Client: What is the target?

Consultant: It is the iron-only hydrogenase system regulator from an Actinomycetota bacterium, possibly just one domain of it. The site is a largely hydrophobic face of beta strands and adjoining loops, with some polar and charged residues.

Client: The target sequence is: MTSKSHLTARALVLASGPDNPAAAEVVSKTLSQFVYELIELQRIDLGGRTIIALLIAHDPAHFEAIRLDLEKMGPETNLDIAILEIED

The starting design, a helical minibinder of 75 residues, is: SEKEFARRIMRILLKLLRRLRRYMRRNPKYDESAHRIYEDLQEALDELLRESGLYEEYEEIERELEEEERREAQQ

Computed backbone of the complex, before any changes:
Amino acid sequence: MTSKSHLTARALVLASGPDNPAAAEVVSKTLSQFVYELIELQRIDLGGRTIIALLIAHDPAHFEAIRLDLEKMGPETNLDIAILEIED
Amino acid sequence: SEKEFARRIMRILLKLLRRLRRYMRRNPKYDESAHRIYEDLQEALDELLRESGLYEEYEEIERELEEEERREAQQ
């Protein structure tokens, strides 16, 4: 009960790289280390590149840890990755 | 329809570009990955416009998003 009630922040996770059918799975696997809720997932394949946008709800205290884990994953998977806090 | 689908993708791309632009302006430290994603989104939008020819829809969406951002700035 309390874990979901702490998902009070929203973030947009963006990833881009050469055509990569597993890109969304790779990002999701990294996020699975944290309690979060996936609100929306968009995938755009154009011009030989894959662009992934994930809108998530997360614990505000976890933001920097999520950001650092995503930053580490990017070079390992040939993805450019950014996470943007969504302010209401 | 094909037109409606292209419009939806176009709106998604434009919203992402606007959010990334704000992010990069707010963060003085250069984020190379964010910049490359921005370039990829621009290229995707340009390709969609060339393939679809939906320039009136593009202008309409830009006006809608500009108005939305103006409302948010007043809060």

Consultant: All structures and binding changes here are computed, not measured. Each mutant is compared with the parent sequence, the best design so far.

Client: What do A34D, D40F and E47V do together?

Consultant: On binder helix 2, Asp40 hydrogen-bonds to target Ser16 and forms a salt bridge with Arg49, while Ala34 grazes target Ala82 and Glu47 grazes Leu46 and Gly47. The mutant scores far below the parent, with no reliable pose. Phenylalanine cannot make Asp40's polar bonds, though any of the mutations could contribute.

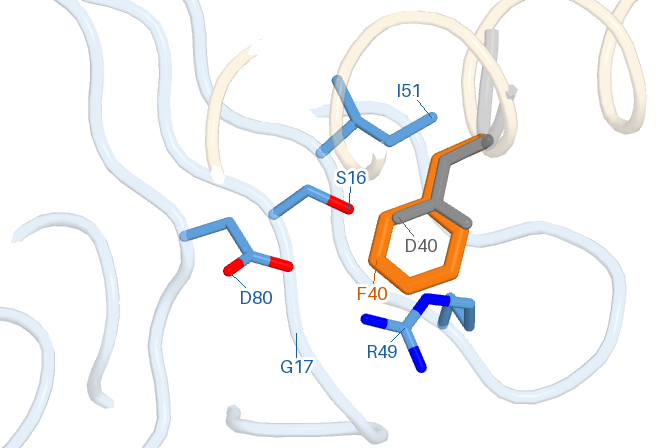
D40F overlaid on the parent's pose near target Ser16, Arg49 and Asp80, with the old side chain gray, the new orange and target residues blue. Dashes in these pictures mark polar contacts in a single prediction; some don't hold up in repeat predictions, and the text doesn't count them.

Client: And D40E alone?

Consultant: Besides bonding to target Ser16 and Arg49, Asp40 lies near the like-charged Asp80. The mutation is computed to be strongly unfavorable, and the placement becomes uncertain. Since the charge is unchanged, the extra length probably fits poorly.

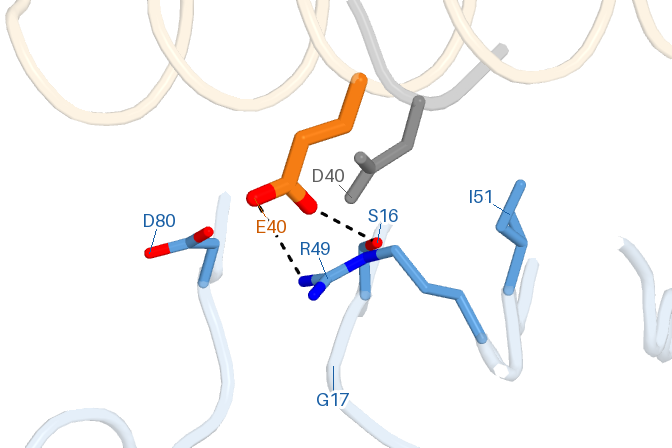
D40E beside target Ser16, Arg49 and Asp80.

Client: What about R26N with A44K?

Consultant: Arg26 on helix 1 pairs with target Glu87, and Ala44 on helix 2 rests against target Leu46. This mutant underperforms badly in silico and has no dependable pose. Losing the salt bridge could matter, as could putting lysine near target Arg49.

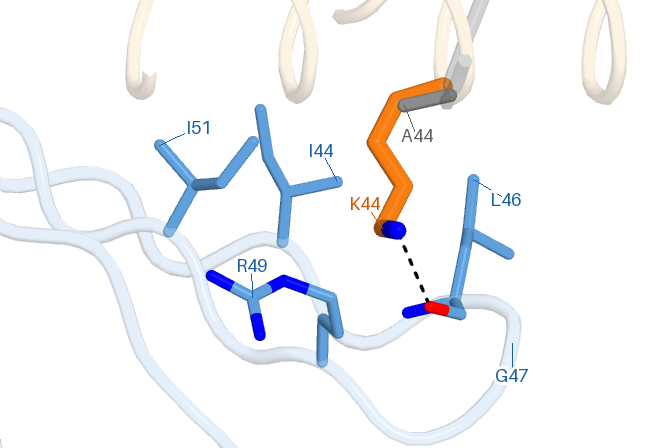
A44K near target Leu46, Arg49 and Ile51.

Client: How does Y23H fare?

Consultant: Tyr23 on helix 1 lies against target Leu84. The mutant is predicted to bind much more tightly and becomes the parent. Histidine keeps that contact, and binder Ile37 now reaches target Ala82. The smaller ring may let the helices settle better, though the contacts hardly explain so large a gain.

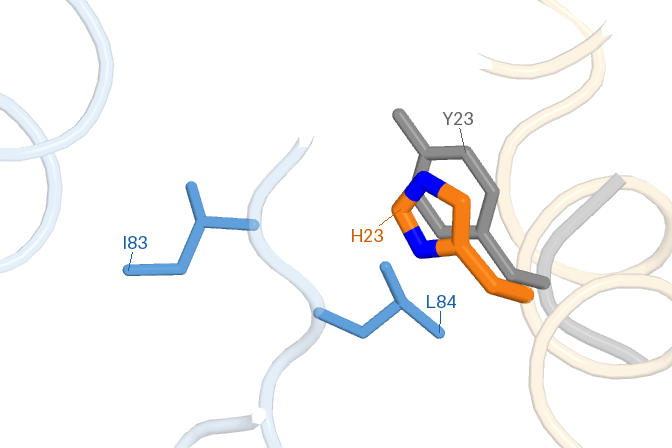
Y23H beside target Ile83 and Leu84.

Client: And L41H?

Consultant: Leu41 on helix 2 presses against target Ile51. The mutant falls far below the parent in the predictions, and no convincing pose emerges. A polar ring probably suits this greasy spot poorly.

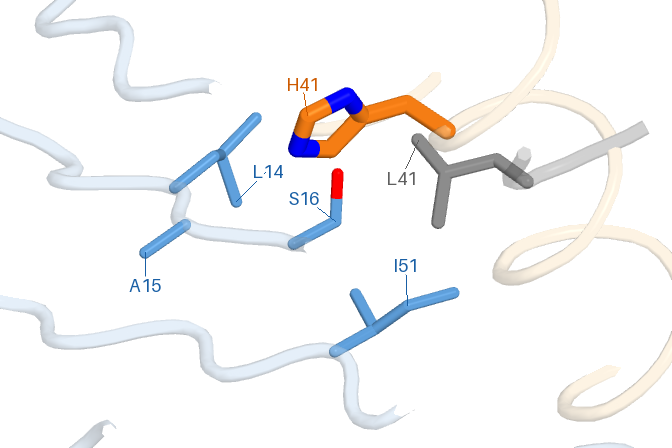
L41H near target Leu14, Ser16 and Ile51.

Client: What happens with L13A?

Consultant: Leu13 on helix 1 covers target Ile44. The mutant is predicted to bind more weakly. Alanine scarcely reaches Ile44, and binder Ile9, Ile37 and Asp40 lose packing against target Ile44, Ala82 and Ser16, respectively. Leucine's bulk seems to help seat both helices.

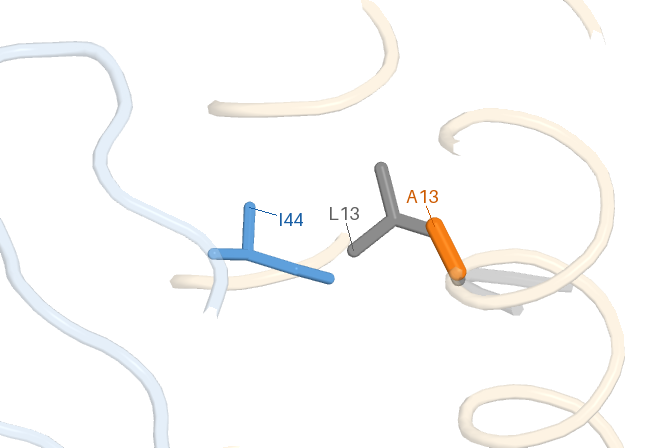
L13A facing target Ile44.

Client: And L13A combined with E51L?

Consultant: Leu13 meets target Ile44, while Glu51 on helix 2 only brushes target Leu46. The pair is computed to be highly unfavorable. Ala13 again falls short, Leu51 finds no stable partner, and binder Lys29 approaches the like-charged target Arg67. E51L appears to add to the cost, perhaps by shifting the pose.

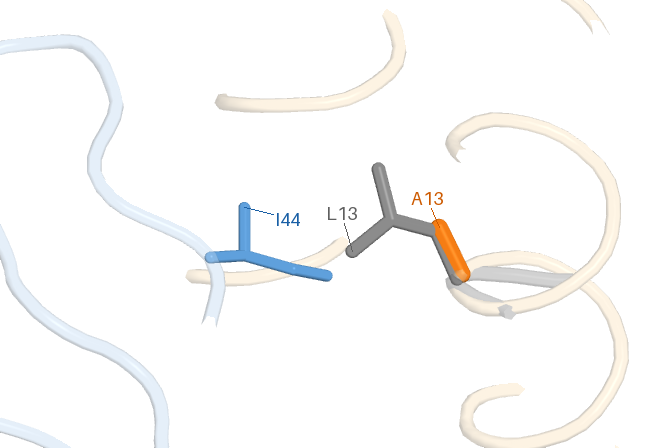
L13A, from the double mutant, beside target Ile44.

Client: What of D40E, L41V and E51A?

Consultant: Asp40 engages target Ser16 and Arg49, Leu41 meets Ile51, and Glu51 skims Leu46. The mutant scores far below the parent. Glu40 keeps the salt bridge but loses the Ser16 hydrogen bond, Val41 still touches Ile51, and Ala51 has no lasting contact. The lost bond fits the earlier D40E result, without proving the cause.

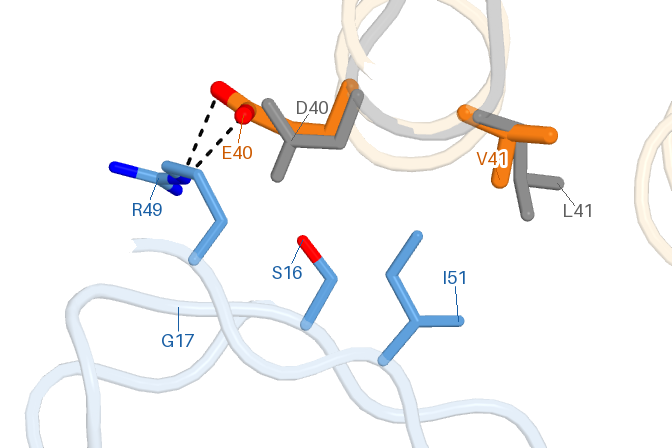
D40E and L41V near target Ser16, Arg49 and Ile51.

Client: How about A34D with A44V?

Consultant: Ala34 grazes target Ala82, and Ala44 sits on target Leu46. In silico, the mutant underperforms by a wide margin. Val44 reaches Arg49 and Ile51 too, Asp34 still only grazes Ala82, and binder Asp31 nears the like-charged target Glu71. Valine may wedge the helix out of place, or aspartate may be costly beside a nonpolar patch.

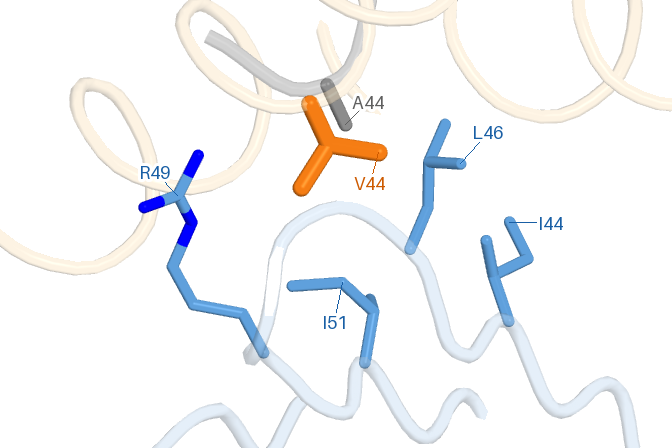
A44V among target Leu46, Arg49 and Ile51.

Client: And I12V, L16M and E47Q?

Consultant: On helix 1, Ile12 lightly touches target Gln42 and Ile44, and Leu16 meets Ala53. Glu47 now lies against target Leu46. Weaker binding is predicted. Val12 and Met16 keep similar contacts, but Gln47 leaves Leu46 and merely brushes Gly47, which may account for part of the loss.

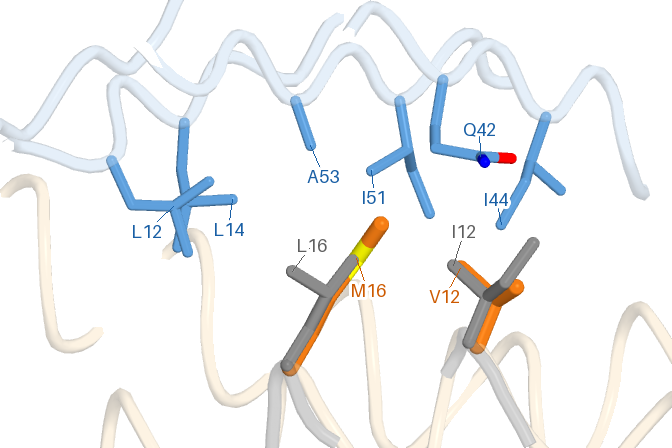
L16M and I12V near target Gln42, Ile44 and Ala53.

Client: What do A34L and E47L give?

Consultant: Ala34 hardly reaches target Ala82, while Glu47 rests on target Leu46. The mutant outperforms the parent in silico and replaces it. Leu34 nestles against Ala82 and Leu84, and Leu47 keeps the Leu46 contact without a charge. Both plausibly improve the hydrophobic match, but their shares cannot be separated.

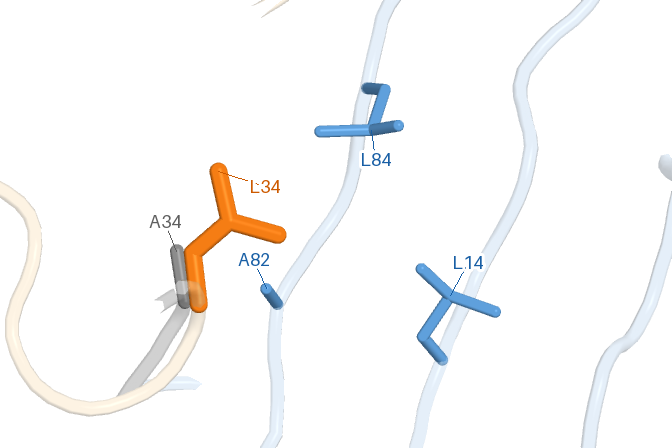
A34L near target Leu14, Ala82 and Leu84.

Client: And S33A with E51Q?

Consultant: Ser33 on helix 2 hydrogen-bonds to target Asp80, while Glu51 has no steady partner. The mutant scores about level with the parent, which stays. Ala33 still touches Asp80, and Gln51 skims target Leu46, so the hydrogen bond looks dispensable.

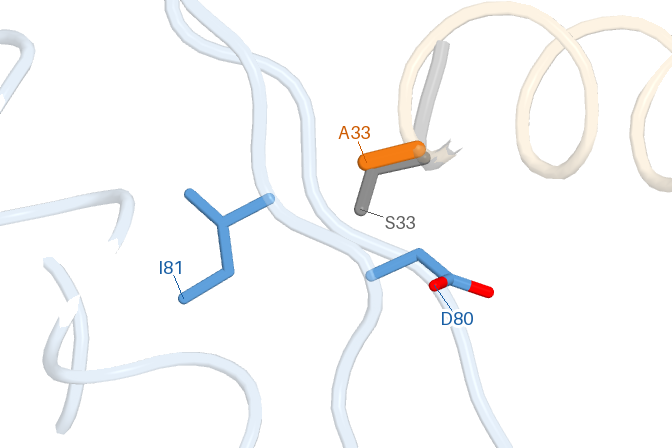
S33A beside target Asp80 and Ile81.

Client: What about I37V, L41Y and L48M?

Consultant: On helix 2, Ile37 contacts target Leu14, Asp80 and Ile81, Leu41 meets Ile51, and Leu48 grazes Leu46. Predicted binding is much weaker. Val37 keeps its partners, Met48 leans on Leu46, and Tyr41 hydrogen-bonds to the target backbone at Ala15 and Ile52. However, binder Leu13 and Leu47 lose their packing, so the bulky tyrosine may displace the helices.

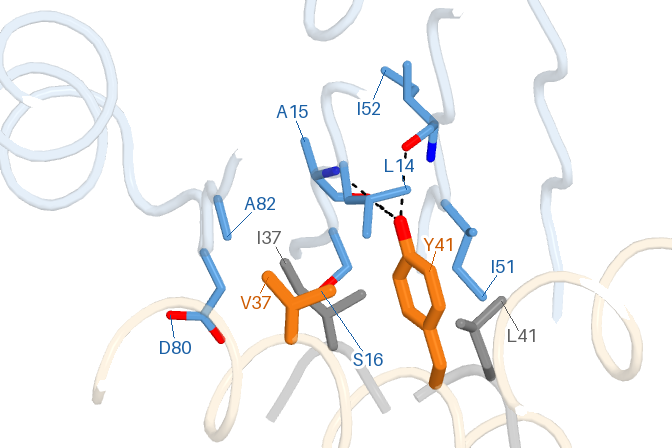
I37V and L41Y near target Leu14, Ala15, Ile51 and Ile52.

Client: And I37F with L48G?

Consultant: Ile37 spans target Leu14, Asp80 and Ile81, while Leu48 lightly touches Leu46. The combination is computed to be very unfavorable. Phe37 keeps Leu14 but swings toward Ala15, Ser16 and Ile51, and Gly48 has no steady contact. The ring may crowd binder Asp40, which loses packing on Ser16, and glycine may weaken the helix.

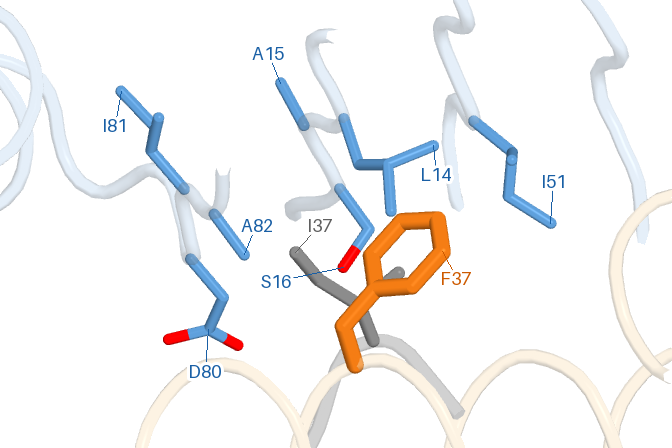
I37F among target Leu14, Ser16, Ile51 and Asp80.

Client: How do R8N and R19A fare?

Consultant: On helix 1, Arg8 has no regular target contact, and Arg19 lies along target Ile86. The computed effect is roughly neutral, so the parent stays. Asn8 remains free, and Ala19 just brushes target Leu12 and Leu84. Neither arginine seems essential.

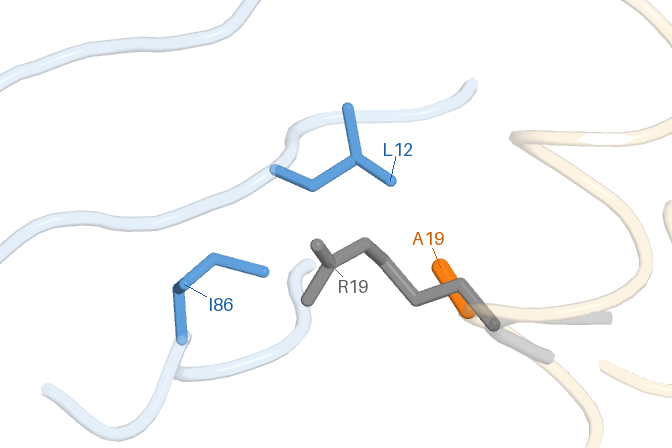
R19A near target Leu12 and Ile86.

Client: And L20T, S33A and E59R?

Consultant: Leu20 on helix 1 touches target Leu14, Ser33 bonds to target Asp80, and Glu59 on helix 3 has no steady target contact. The mutant scores above the parent and takes its place. Thr20 only grazes Leu14 and Leu84, Ala33 stays against Asp80, and Arg59 remains unpartnered. These contacts do not explain the gain.

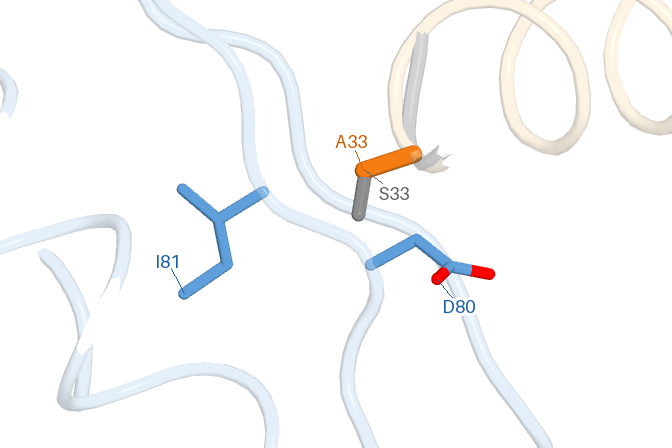
S33A, from the triple mutant, beside target Asp80 and Ile81.

Client: Which design is best overall?

Consultant: That last mutant, carrying L20T, Y23H, S33A, A34L, E47L and E59R. It scores far above the start, with a confidently predicted interface.

Its sequence is: SEKEFARRIMRILLKLLRRTRRHMRRNPKYDEALHRIYEDLQEALDLLLRESGLYEEYREIERELEEEERREAQQ

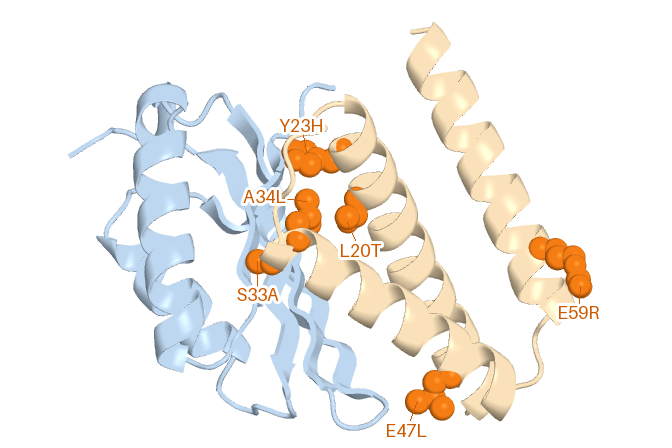
The final complex, with the target pale blue, the binder pale orange and side chains that differ from the start as orange spheres.

Client: So what does this target want from a binder?

Consultant: The predictions favor aliphatic side chains on the strands: binder Leu13 on target Ile44, Leu16 on Leu12 and Ala53, Ile37 on Leu14, and Leu41 on Ile51. Leucines at binder positions 34 and 47, favored as a pair, cover target Ala82, Leu84 and Leu46. At position 23, histidine is preferred to tyrosine.

Among polar contacts, the predictions favor keeping the short Asp40 against target Ser16 and Arg49. Binder Arg26 and Arg36 also pair with target Glu87 and Asp80, though neither is tested alone. Positions 8, 19 and 33 appear tolerant.

They argue against lengthening Asp40, trimming Leu13 or putting histidine at 41. Aromatic rings at 37 or 41, larger residues at 44 and aspartate at 34 also look risky, though most of that evidence comes from combined mutations.